Side-chain substitutions in a minibinder against pyridoxamine 5'-phosphate oxidase

The surface covered by the binder on this Amycolatopsis pyridoxamine 5'-phosphate oxidase consisted mainly of β-strands, with hydrophobic patches interspersed among polar and charged residues. The 63-residue binder lay across it with two helices. All structures and outcomes described here were computed, and experiments might show different effects on binding.

Target sequence: MPMSDSLGLETLDREQCLSLLAGAGLGRVVFTSRAMPAIQPARFALHHGAIVVRTPSQSALFAGVLDSVVAFSVDEFAKDLGAGWFVTVVGRAAEVRDPLVTAELETLPLGCWTGRTDSRYLRIPIESVTGRRILGACSNEALSVIDAPDERSGRVCHS

Starting binder sequence: MTEEEIRQLASQRAEDIMELFRRRLKDDDDDDDDDDDKEKRFKKMKAGLKEAYYLRKIAIARS

Predicted structure:
Amino acid sequence: MPMSDSLGLETLDREQCLSLLAGAGLGRVVFTSRAMPAIQPARFALHHGAIVVRTPSQSALFAGVLDSVVAFSVDEFAKDLGAGWFVTVVGRAAEVRDPLVTAELETLPLGCWTGRTDSRYLRIPIESVTGRRILGACSNEALSVIDAPDERSGRVCHS
Amino acid sequence: MTEEEIRQLASQRAEDIMELFRRRLKDDDDDDDDDDDKEKRFKKMKAGLKEAYYLRKIAIARS
């Protein structure tokens, strides 16, 4: 057989996946409703080791995924697709109802709001995670994506 | 990346998602012996994911 159709993908461990998730802000809720896949874009952040998604309160997505096992998919690729990564998280989604927690989540730079006064937060614990990175000649596991809108003005984080 | 490589990437991505789903759902109710209906739903979901991620990557490459 010719070369396998492997794309030179490197499998990432959990710590690498969490590190990539921490530097990203847009992903997609992936869920199933009677065998129909649905993919809904959503802003997210990591909060206490879980994915938190901000959605409009009237979203049919929210009603369809609450208390269900869902996936959350995040990727970043160069325009030529020669570098990049994708991470998938699976967990049972639940709504964040504690007002102290939602107040804390509202301070996160989750960006685009859809009406700013009636958002709800979905929490997806990272019960399972897998990730892949394109294994290019110049690939660097610590490489952060630079084409995000929040470039280096916020390098307050730490470590 | 060629169009065929983009399809393979989308296929691998869909497979990863479905494998995580399958494992997680099996842990919740692993005595489910009705694998005809469940398998049909998984196949349809996987096919839809492959198409969605292929179209998304094509759109990214053209923008």
């Amino acid at each position: 057989m010719p070369m396998s159709d492997s794309l030179g993908l490197e499998t990432l461990d959990r710590e690498q996946c969490l590190s990539l998730l921490a530097g990203a802000g847009l992903g997609r809720v992936v869920f199933t409703s009677r065998a129909m896949p649905a993919i809904q874009p959503a802003r997210f952040a990591l909060h206490h080791g879980a994915i938190v998604v901000r959605t409009p309160s009237q979203s049919a997505l929210f009603a369809g995924v609450l208390d269900s096992v869902v996936a959350f998919s995040v990727d970043e690729f160069a325009k030529d697709l020669g570098a990049g990564w994708f991470v998938t998280v699976v967990g049972r989604a639940a709504e964040v109802r504690d007002p102290l927690v939602t107040a804390e989540l509202e301070t996160l730079p989750l960006g685009c709001w859809t009406g700013r006064t009636d958002s709800r937060y979905l929490r997806i614990p990272i019960e399972s995670v897998t990730g892949r990175r394109i294994l290019g000649a110049c690939s660097n596991e610590a490489l952060s994506v630079i084409d995000a809108p929040d470039e280096r003005s916020g390098r307050v984080c730490h470590s | 990346m060629t169009e065929e490589e983009i399809r393979q990437l989308a296929s691998q991505r869909a497979e990863d998602i479905m494998e995580l789903f399958r494992r997680r759902l099996k842990d919740d109710d692993d005595d489910d012996d009705d694998d005809d209906d469940k398998e049909k739903r998984f196949k349809k979901m996987k096919a839809g994911l492959k198409e969605a991620y292929y179209l998304r990557k094509i759109a990214i490459a053209r923008s």

Substitutions refer to the binder. Each variant was built on and compared with the baseline, the best design up to that point.

Arg13Gln, in the first helix, was predicted to be strongly beneficial. The arginine had formed a salt bridge with target Asp75 and a hydrogen bond with Ser73, but lay close to the like charge of target Arg28. Glutamine hydrogen-bonded to Ser73 and Asp75 and still rested against Phe86, while binder Ile60 gained contact with target Phe77 and Leu81. A neutral amide probably suited this site of mixed charge by supplying hydrogen bonds without repulsion. The variant became the baseline.

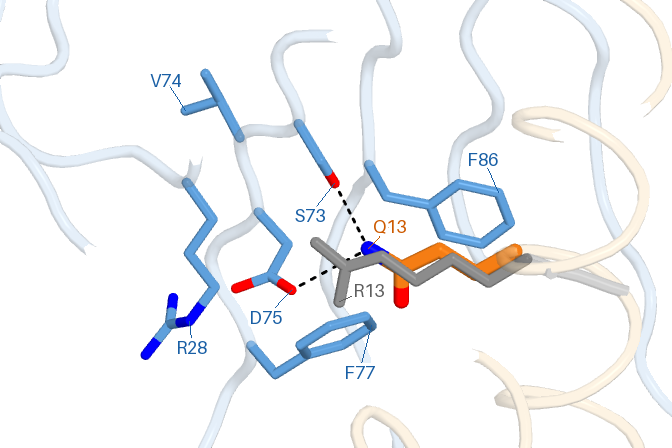
Arg13Gln is shown with the old side chain in gray, the new one in orange and target residues, including Arg28, Ser73 and Asp75, in blue. The close-ups each come from a single predicted structure, whose polar contacts are dashed; some don't hold up in repeat predictions, and the text doesn't count them.

Asp28Ala + Lys57Leu was predicted to be neutral and was not retained. Alanine gave up the first helix's salt bridge to target Arg92, while leucine, in the second helix, added target Leu81 to the lysine's contact with Phe77. The effects may have been small or may have cancelled.

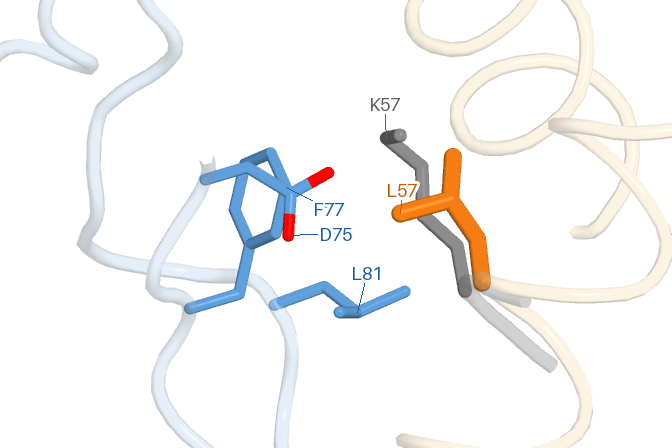
Lys57Leu is shown with target Asp75, Phe77 and Leu81.

With Arg24Ile, predicted affinity was lower. Isoleucine preserved the first-helix contacts with target Val69 and Val90 but could not form the salt bridge to Glu127. That ion pair apparently outweighed the arginine's proximity to positively charged target Arg92.

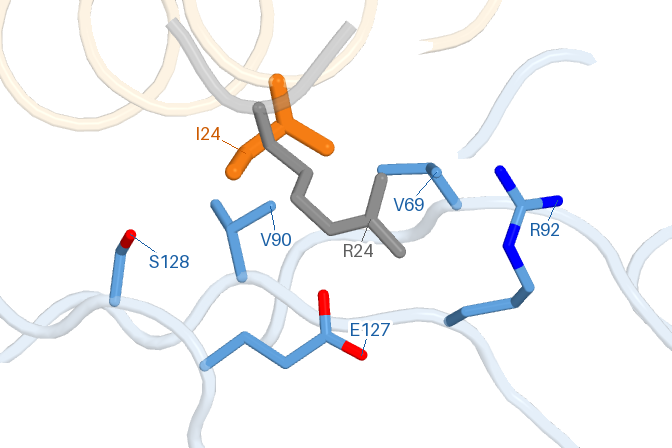
Arg24Ile is shown with target Val69, Val90, Arg92 and Glu127.

The modelled interface deteriorated with Leu9Phe. Early in the first helix, leucine had nestled among target Leu7, Phe77 and Ile134. Phenylalanine lost Phe77, and binder Gln12 lost target Phe86, suggesting that the rigid ring fitted this hydrophobic patch less well.

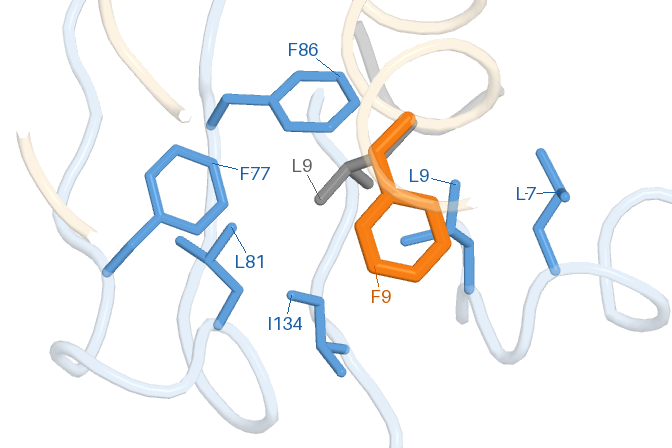
Leu9Phe is shown with target Leu7, Phe77, Phe86 and Ile134.

Gln8Arg left predicted affinity essentially unchanged. The glutamine had only grazed target Ser6 and Leu7, whereas arginine hydrogen-bonded to the backbone of Ser4. A bond to this peripheral, possibly mobile segment seemed to be worth little, and the baseline stood.

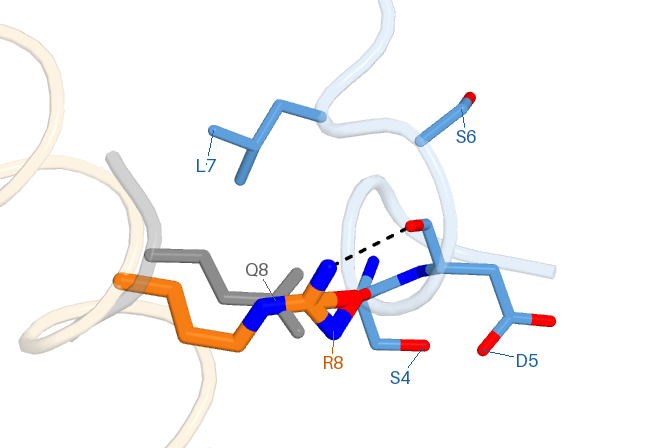
Gln8Arg is shown with target residues Ser4 to Leu7.

Gln13Leu + Tyr53Phe was predicted to be strongly deleterious. Leucine kept contact with target Phe86 but could not hydrogen-bond to Ser73 or Asp75. In the second helix, phenylalanine lacked the hydroxyl that had bonded to Ser73, and binder Arg56 also lost its salt bridge to target Asp75. Depriving these polar target residues of partners was a likely cause, although the substitutions' individual shares were unresolved.

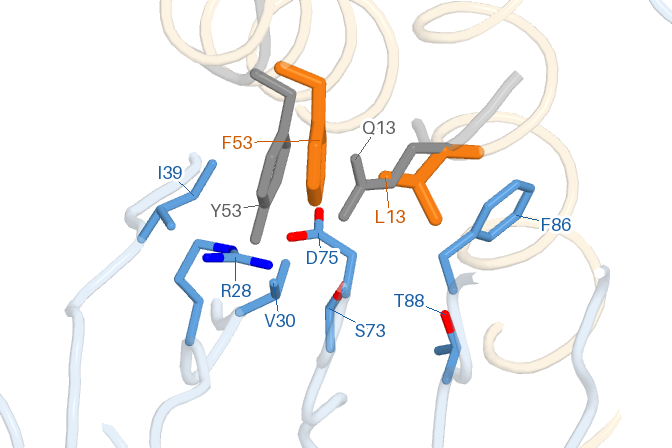
Gln13Leu + Tyr53Phe is shown with target Arg28, Ser73, Asp75 and Phe86.

Predicted affinity was also much lower for Gln13Phe + Arg56His. Phenylalanine lay against target Ser73 without the glutamine's hydrogen bonds. Histidine, in the second helix, hydrogen-bonded to target Arg28 but gave up the salt bridge to Asp75. A new bond from binder Tyr53 to target Asp75 evidently did not compensate. The result again suggested that position 13 needed a polar group, without isolating it.

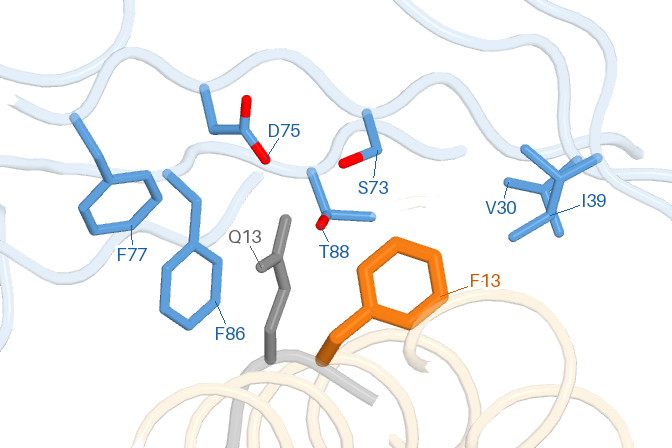
Gln13Phe is shown with target Ser73, Asp75 and Phe86.

For Leu49Phe + Tyr53Asn, the modelled interface deteriorated. Phenylalanine retained the leucine's contacts with target Val30 and Ile39. The shorter asparagine hydrogen-bonded to target Arg28, replacing the tyrosine's packing against that residue and its bond to Ser73. The contacts pointed toward position 53, though the added bulk at 49 could have contributed.

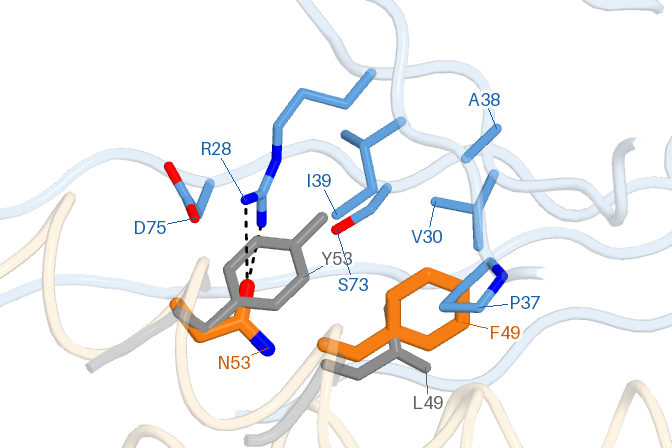
Leu49Phe + Tyr53Asn is shown with target Arg28, Val30, Ile39 and Ser73.

Leu25Phe was predicted to be neutral and was set aside. Either side chain, late in the first helix, touched only target Val69, so the larger ring found no new partner. The salt bridge from binder Asp28 to target Arg92 disappeared, again without evident cost.

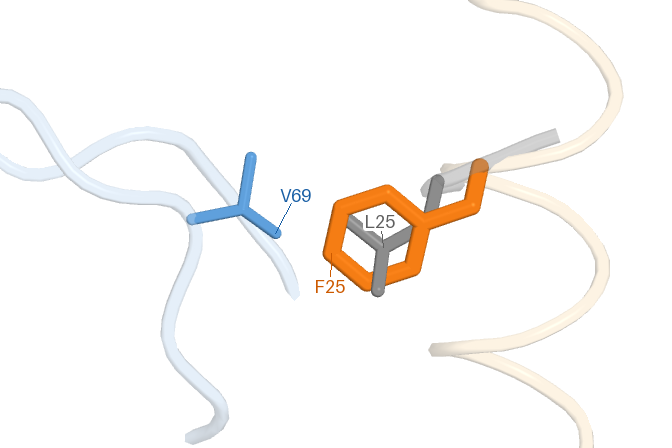
Leu25Phe is shown with target Val69.

Asp16Pro lowered predicted affinity. The salt bridge to target Arg132 gave way to a contact with Thr88, and binder Leu20 lost its own contact with that threonine. Proline lacks a backbone amide hydrogen, so distortion in the middle of the first helix may have compounded the loss of charge.

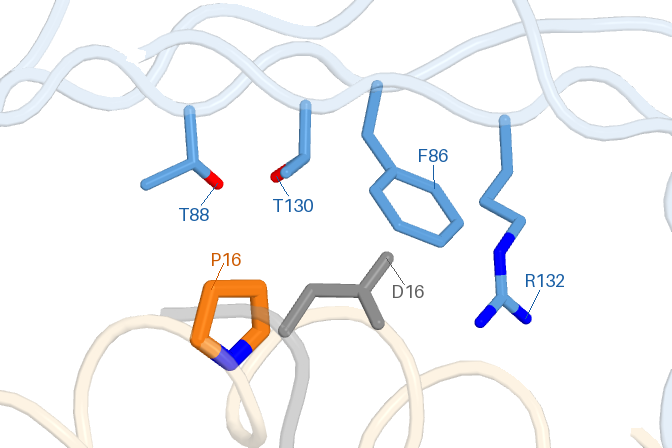
Asp16Pro is shown with target Phe86, Thr88, Thr130 and Arg132.

Arg24Pro was predicted to be deleterious. Proline touched target Val69 but lost Val90 and the salt bridge to Glu127, and binder Leu25 and Asp28 also lost their contacts. The missing ion pair was shared with Arg24Ile, while the neighboring losses suggested a disturbed helix as well.

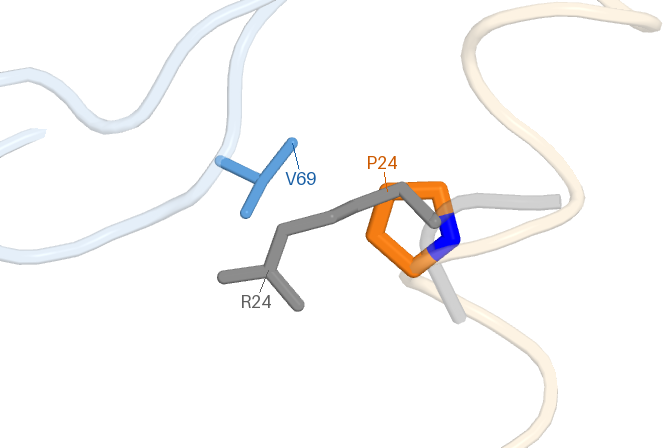
Arg24Pro is shown with target Val69, with the old binder superimposed on the new pose.

The modelled interface was about as good with Gln8Lys + Arg56Ser, which was not adopted. Lysine settled against target Leu7, which glutamine had only brushed. Serine hydrogen-bonded to target Arg28, removing the charge repulsion there along with the salt bridge to Asp75. Arginine thus seemed dispensable at position 56.

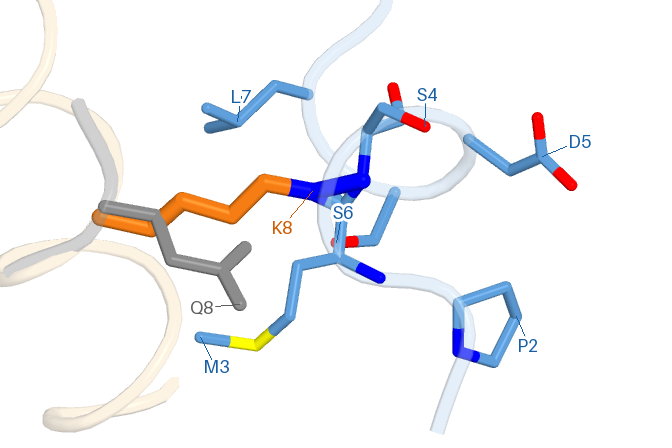
Gln8Lys is shown with target residues Pro2 to Leu7.

Gln12Asp + Ser63Met made no appreciable difference to predicted affinity, and the baseline remained. In the first helix, the shorter aspartate kept target Leu9 but lost Phe86 and Arg132, while binder Asp16 packed against that arginine. The binder's terminal residue bonded to target Lys79 through its backbone, an interaction available to serine and methionine alike.

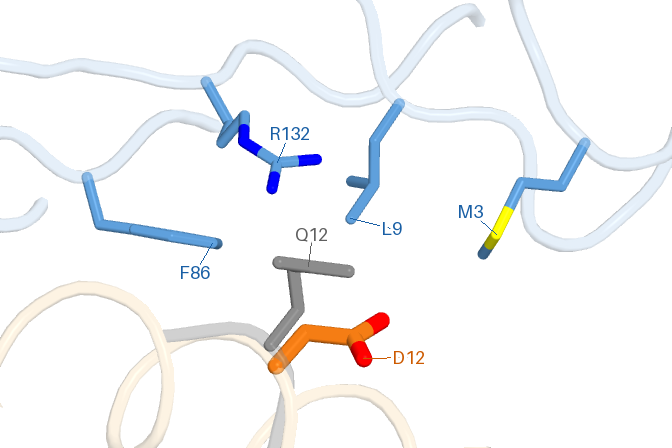
Gln12Asp is shown with target Leu9, Phe86 and Arg132.

Leu20Glu + Lys57Asn was predicted to be deleterious. In the first helix, leucine had covered target Thr88, Val89, Val90, Ser128, Val129 and Thr130, whereas glutamate only touched Val90 and hydrogen-bonded to Ser128. Asparagine exchanged target Phe77 for Leu81. Replacing broad nonpolar packing with a charged group was the likelier cause, although it was not tested alone.

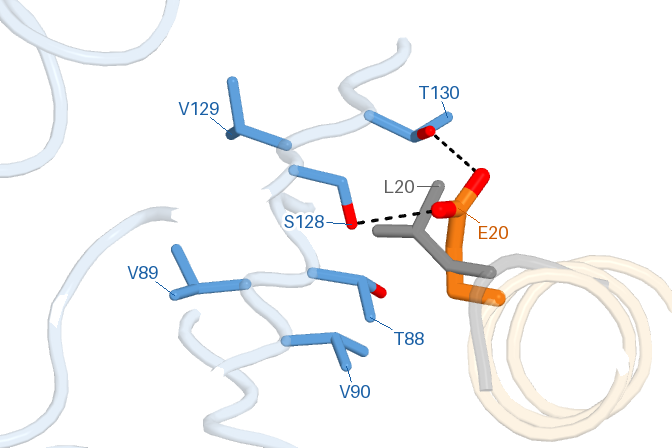
Leu20Glu is shown with target Thr88 to Val90 and Ser128 to Thr130.

Predicted affinity held level with Gln12Glu, which was not carried forward. Glutamate kept target Leu9 and formed a salt bridge with Arg132 but lost Phe86. Since binder Asp16 already paired with that arginine, another acid may have had little to add.

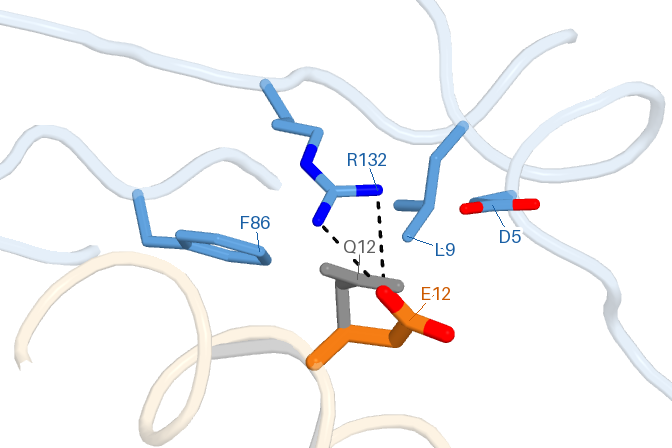
Gln12Glu is shown with target Leu9, Phe86 and Arg132.

Ile17Phe + Leu49Val was predicted to be neutral, leaving the baseline in place. Phenylalanine extended the first helix's contact from target Thr88 to Val30 and Ala71, while the smaller valine kept Val30 but lost Ile39. Packing gained by one helix may have offset packing lost by the other.

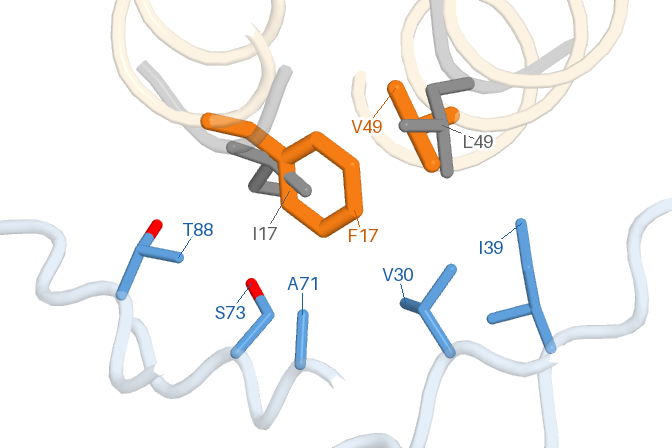
Ile17Phe + Leu49Val is shown with target Val30, Ile39, Ala71 and Thr88.

With Phe21Met + Arg56Tyr, the modelled interface improved. In the first helix, phenylalanine had contacted target Val69 and Val70, whereas flexible methionine lay against Val70, Ala71 and Val90. Tyrosine gave up the salt bridge to target Asp75 but packed against Arg28 without repulsion and reached Ile39. Because the variants with histidine or serine at 56 had brought no gain, added packing was a more plausible explanation than charge removal alone. Neither substitution could be credited separately, and both were retained.

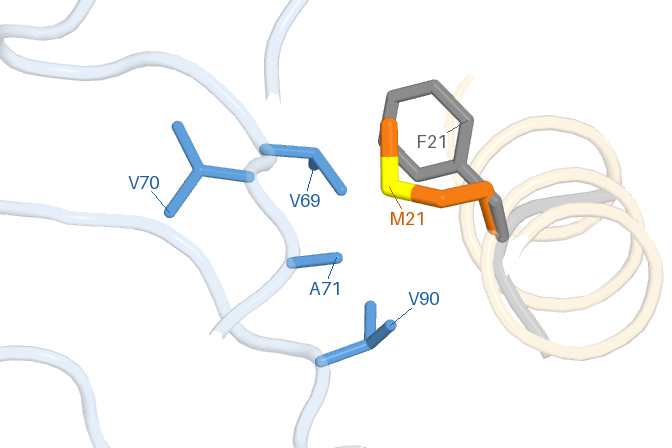
Phe21Met is shown with target Val69, Val70, Ala71 and Val90.

The best design overall therefore carried Arg13Gln + Phe21Met + Arg56Tyr. Its interface was modelled with confidence, and its predicted affinity was much higher than that of the starting binder.

Final binder sequence: MTEEEIRQLASQQAEDIMELMRRRLKDDDDDDDDDDDKEKRFKKMKAGLKEAYYLYKIAIARS

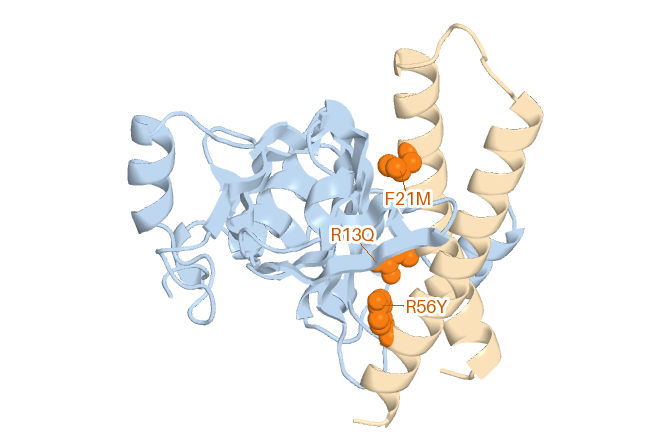
The final complex is shown with the target in pale blue, the binder in pale orange and the side chains that differ from the start as orange spheres.

Taken together, the predictions favored hydrophobic coverage of the target's strands, with polar partners at specific sites. The clearest preference was for glutamine over arginine at binder position 13, facing target Ser73 and Asp75. Binder Arg24 and Asp16 supplied charges complementary to target Glu127 and Arg132, and leucine suited the patch at position 9. Evidence from paired substitutions also supported leucine at 20, a tyrosine at 53 reaching target Ser73, and methionine at 21 together with tyrosine at 56. Binder positions 8, 12 and 25 tolerated the changes tried. The predictions argued against proline within the first helix, phenylalanine at 9 and loss of the positive charge at 24, and, less directly, against an acid at 20 or nonpolar replacements for the groups that hydrogen-bonded to target Ser73 and Asp75.